Our target is a protein containing a thioesterase domain. The site we will look at combines an N-terminal loop, neighbouring helices and a stretch of strand.

Here is the target sequence: MSSPKFSQAAEQLMQLRGLGPLAEKMGIQILELSAERAVATMPVEGNTQPLGVLHGGAHVVLGESLGSFAANVWAHPDKFAVGIEVNASHSKSVTSGTVTAVCTALNLGKTLATHEIVISDESGRRLSTVRITNFLKEKKS

And here is our starting binder, a 72-residue miniprotein: SNLTPAEREELEDLERALELNLKGTQMRLREAQAKVAANPPGGGADRVRIKILERNLRWIRATLRRARARLA

Nothing here is measured: structures and binding effects alike are computational predictions. The binder meets the target with two helices, and each mutant is built on the running best and compared with it.

## Mutant 1: G24V

We begin in the binder's first helix, where G24 makes no steady contact. The G24V mutation greatly boosts predicted affinity, and we keep it. Valine packs against target M14 and Q15, probably filling space that glycine leaves empty, although binder R28 loses its salt bridge to target E24.

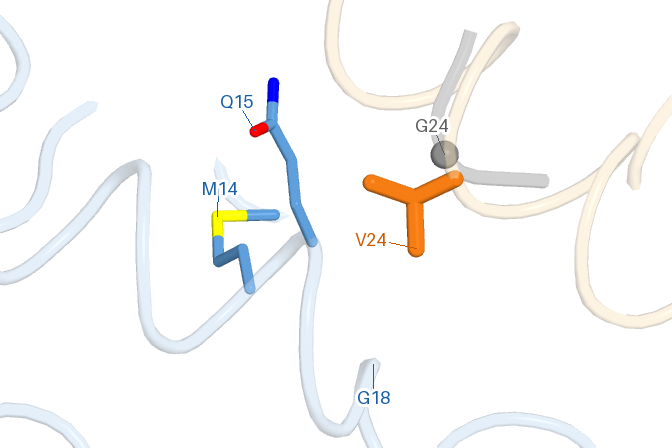
G24V beside target M14, Q15 and G18, with the old residue gray, the new one orange and the target blue. Dashes in these pictures mark polar contacts in a single prediction; the discussion ignores those that don't recur across predictions.

## Mutant 2: N21D, R28L, L53Q

Binder N21 and R28 hydrogen-bond to the backbone of target I30 and Q15, respectively, while L53, in the second helix, packs against target E24. In this variant, the modelled interaction is severely weakened. No reliable binding pose emerges. Aspartate and leucine side chains cannot donate hydrogen bonds, which may matter, but we cannot separate the three mutations.

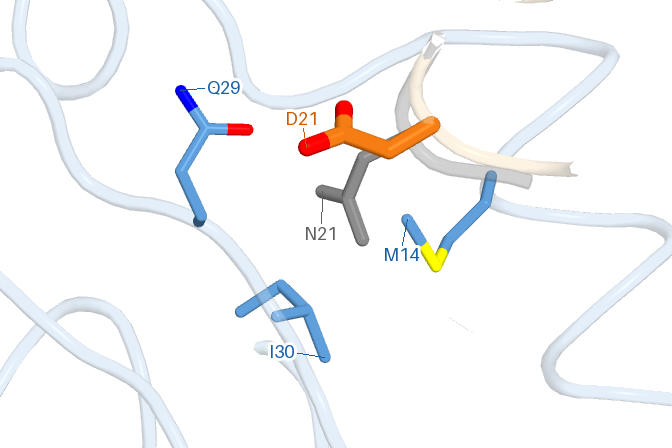
N21D, overlaid on the earlier pose, near target M14, Q29 and I30.

## Mutant 3: E10K, T63Q

Neither E10, in the first helix, nor T63, in the second, steadily touches the target. This variant is predicted to bind more tightly than the running best, so both mutations stay. The new residues make no steady contact either, leaving the gain unexplained.

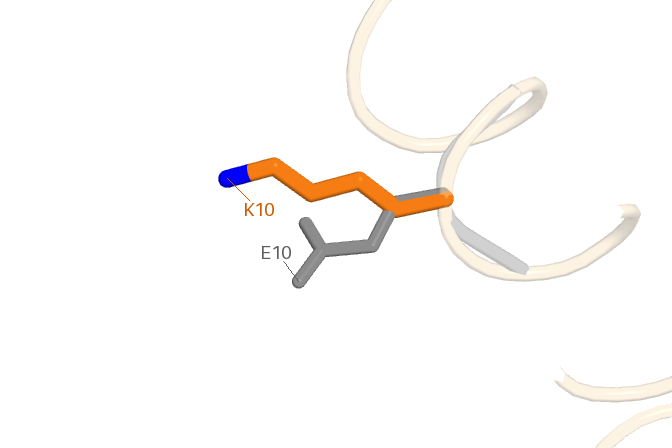
E10K, with no target residue close enough to draw.

## Mutant 4: N21R, K23R, L53P

We return to N21, bonded to target I30, and L53, resting on target E24, and add K23, which grazes target M1 and Q15. These mutations are expected to weaken the complex greatly. The pose becomes uncertain. Arginine may crowd position 21, and proline may disrupt the second helix.

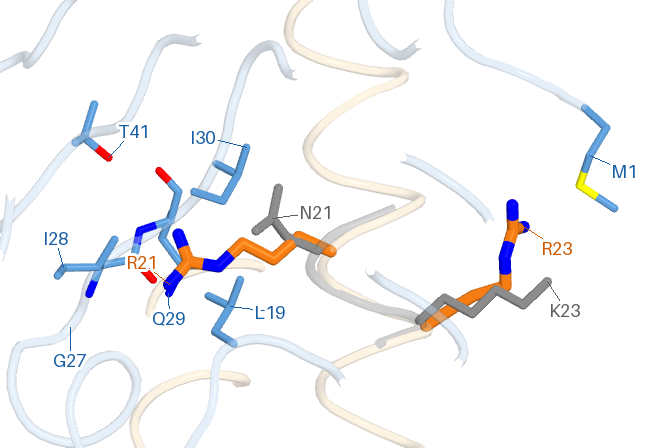
N21R and K23R, overlaid on the earlier pose, with target residues including M1, Q29 and I30.

## Mutant 5: D13N

Binder D13 lies against target K5. With D13N, predicted affinity holds steady, and the running best stands. Asparagine keeps that packing, suggesting the negative charge is dispensable. Elsewhere, binder L20 gains contact with target Q15, while binder R28 loses its bond there.

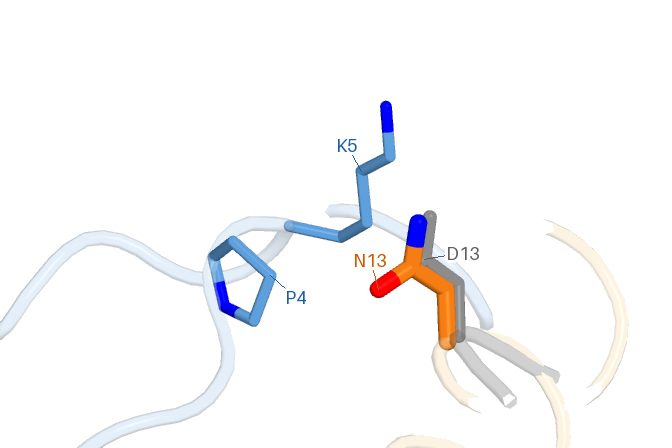
D13N beside target P4 and K5.

## Mutant 6: A67V

A67, late in the second helix, has no steady target contact. Once A67V is in the sequence, computed affinity is about the same. Valine also finds no partner, plausibly why it matters so little, and we keep alanine.

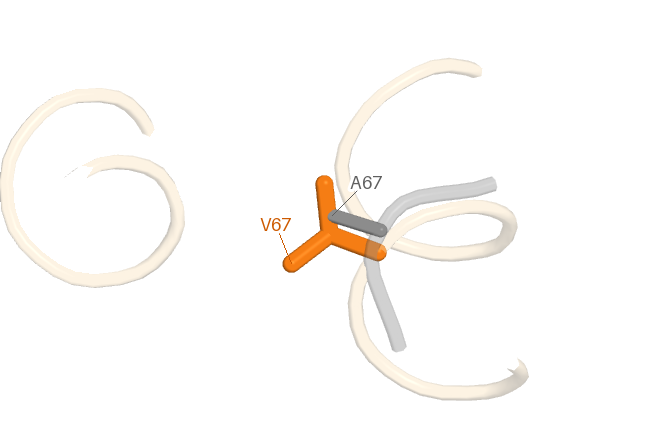
A67V, with no target residue near enough to show.

## Mutant 7: D13S

Back to D13, packed against target K5. The D13S mutation compromises predicted affinity. Serine still touches that lysine, and the shifts at binder L20 and R28 match those with asparagine. So perhaps size matters: asparagine preserves aspartate's shape, while serine is shorter.

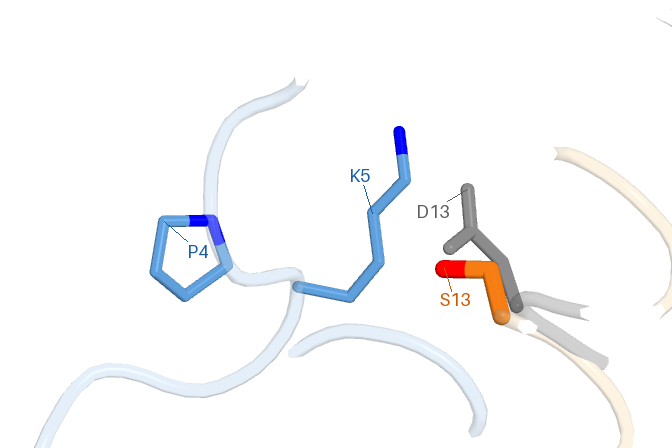
D13S beside target P4 and K5.

## Mutant 8: R28Q, R49W, R55S

Now consider three binder arginines. R28 bonds to the backbone of target Q15, R49 forms a salt bridge with target E24, and R55 bonds to the backbone of target E24 and K25. In this variant, the predicted interaction is much weaker. No convincing pose remains, possibly because so much charge and hydrogen bonding disappears at once.

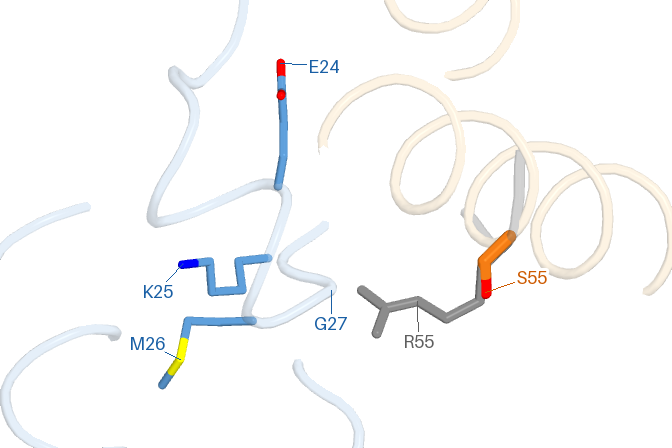
R55S, overlaid on the earlier pose, near target E24, K25, M26 and G27.

## Mutant 9: L20Y, R28Y, R55D

Binder L20 packs against target F6 and M14, while R28 and R55 make the backbone bonds we just met. This variant is predicted to bind far less tightly than the running best. Its placement is unreliable. The tyrosines may be too bulky, and aspartate may be repelled by target E24.

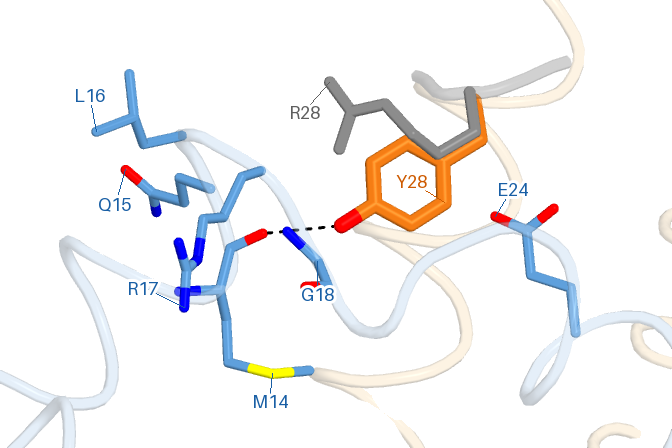
R28Y among target residues including Q15, R17 and E24.

## Mutant 10: L20Q, M27S

Again we have L20 on target F6 and M14, this time with M27, which brushes target Q15. This pair is expected to weaken the complex sharply. Glutamine keeps target F6 but loses M14, and serine makes no steady contact. A polar amide probably suits that greasy patch poorly, though M27S may contribute.

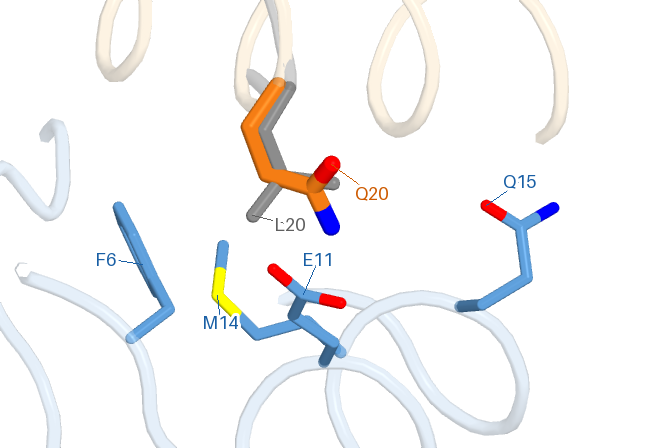
L20Q beside target F6, E11, M14 and Q15.

## Mutant 11: D13N, G43A, W59R

D13 touches target K5. In the second helix, G43 has no steady partner and W59 packs against target Q29. With these three mutations, predicted affinity rises, and all are carried forward.

Asparagine stays on target K5, alanine makes no steady contact, and arginine only skims target G27 and P43. Binder Q63 now hydrogen-bonds to target Q29 as binder I60 loosens from it, and binder M27 packs against target Q15. Since D13N alone is neutral, the gain may involve these rearrangements or alanine's preference for helices.

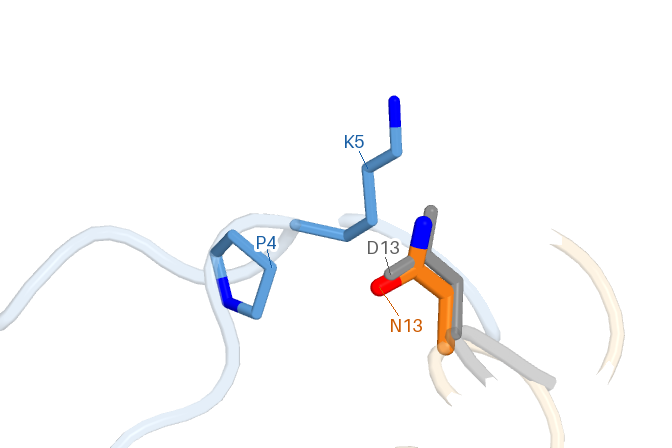
D13N beside target P4 and K5.

## Mutant 12: V24L, R49Q

Binder V24 sits on target M14 and Q15, and R49 pairs with target E24. Once both mutations are in, computed affinity is lower. Leucine keeps valine's partners, while glutamine touches target P21 and hydrogen-bonds to E24. Binder R28 trades its bond with target Q15 for a salt bridge with target E24. Lost charge at 49 or extra bulk at 24 could be responsible.

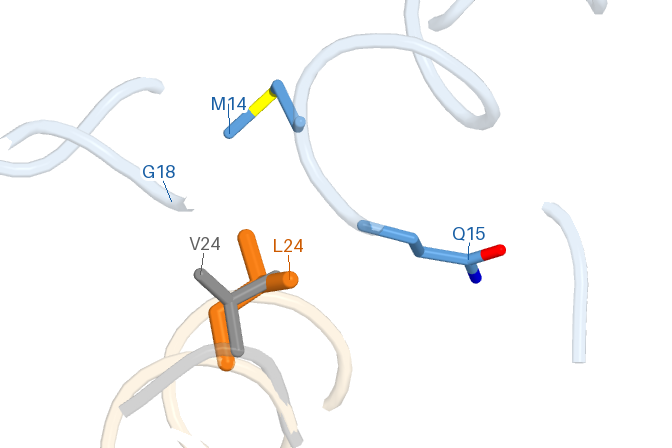
V24L beside target M14, Q15 and G18.

## Mutant 13: K23R, R49Y, I60Y

Binder K23 now hydrogen-bonds to target Q15, R49 bridges to target E24, and I60 lightly touches target Q29. Together, these mutations compromise predicted affinity. Y49 packs against target P21 and E24, hydrogen-bonding to the latter, and Y60 packs against target Q29. But R23 merely grazes target M1, and binder M27 loses its packing on target Q15. The new packing apparently cannot repay these losses and the missing salt bridge.

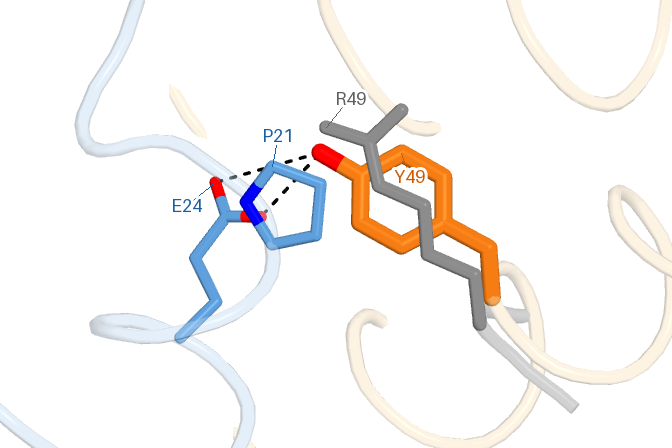
R49Y beside target P21 and E24.

## Mutant 14: A17E, N21M

Binder A17 nestles against target F6 and L31, one turn from N21 and its bond to target I30. In this variant, the modelled interaction is drastically weakened. There is no trustworthy pose. Glutamate likely forces charge into a small hydrophobic space, and methionine cannot replace asparagine's hydrogen bond.

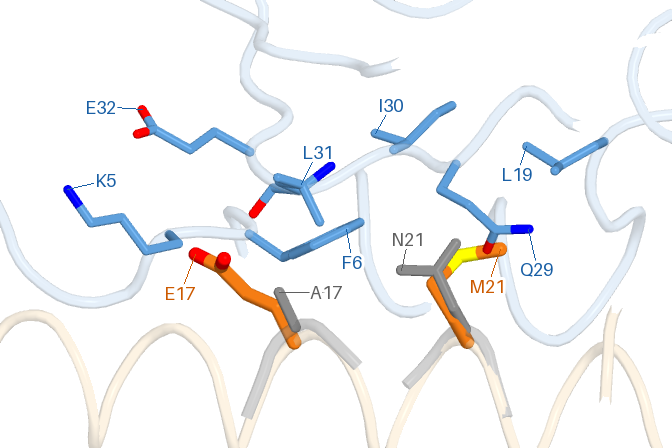
A17E and N21M among target residues including F6, I30 and L31.

## Mutant 15: N21D, R49Y

Here we change N21, bonded to the backbone of target I30, and R49, paired with target E24. This variant is predicted to bind far less tightly than the running best. Its pose is unresolved. R49Y keeps a pose in mutant 13, so suspicion falls on N21D, which removes the amide's hydrogen-bond donor.

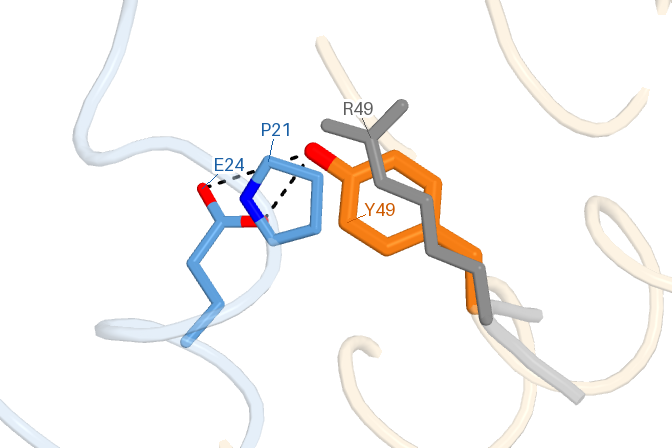
R49Y near target P21 and E24.

## Mutant 16: R16W

Binder R16, in the first helix, rests on target P4. R16W is expected to leave the complex about as strong, so arginine stays. Tryptophan spreads across target S2, S3, F6 and E11, while binder M27 loses its packing on target Q15. Touching more residues need not improve a design.

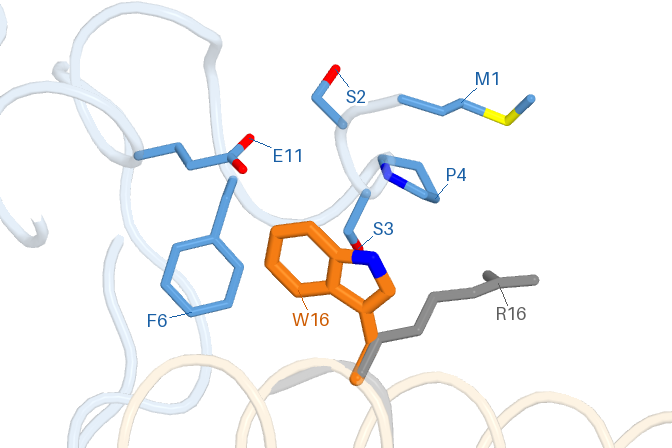
R16W among target residues including S2, S3, F6 and E11.

## Mutant 17: K23E, I52E, R55L

Binder K23 bonds to target Q15, I52 packs against target E24 and K25, and R55 bonds to their backbone. With these mutations, predicted affinity falls steeply. E23 scarcely reaches target Q15, E52 keeps only target K25, and L55 has no steady partner, though binder L20 gains target Q15. Lost hydrogen bonds and repulsion from target E24 are plausible causes.

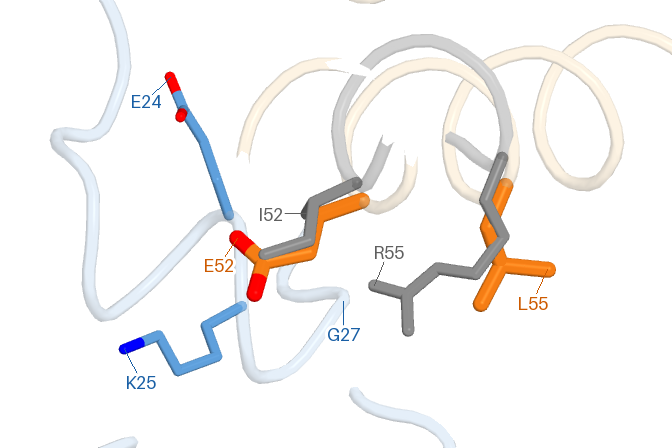
I52E and R55L beside target E24, K25 and G27.

## What this target wants

Our best design is mutant 11, carrying E10K, D13N, G24V, G43A, W59R and T63Q. It has a confidently modelled interface and is predicted to bind far better than the start.

Here is its sequence: SNLTPAEREKLENLERALELNLKVTQMRLREAQAKVAANPPGAGADRVRIKILERNLRRIRAQLRRARARLA

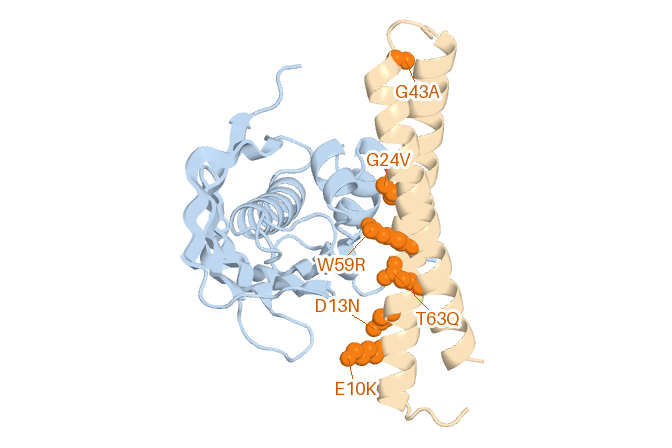
The final complex, with the target pale blue, the binder pale orange and side chains changed from the start as orange spheres.

On the binder's first helix, the predictions favor nonpolar side chains: L14, a small A17 and L20 against the patch formed by target F6, M14 and L31, and V24 against target M14 and Q15. They also favor hydrogen-bond donors, with N21 reaching target I30, and K23 and R28 reaching target Q15. Beside target K5, position 13 accepts aspartate or asparagine better than serine.

On the second helix, they favor R49 pairing with target E24, I52 and L53 packing alongside, and R55 and N56 bonding to the nearby target backbone. Binder Q63 adds a bond to target Q29.

They disfavor polar residues against the hydrophobic patch, acids near target E24, and replacing binder N21, R28 or R55. Those warnings come from combined mutations, so each position's share remains uncertain. The clearest single lesson is valine in place of glycine at binder position 24.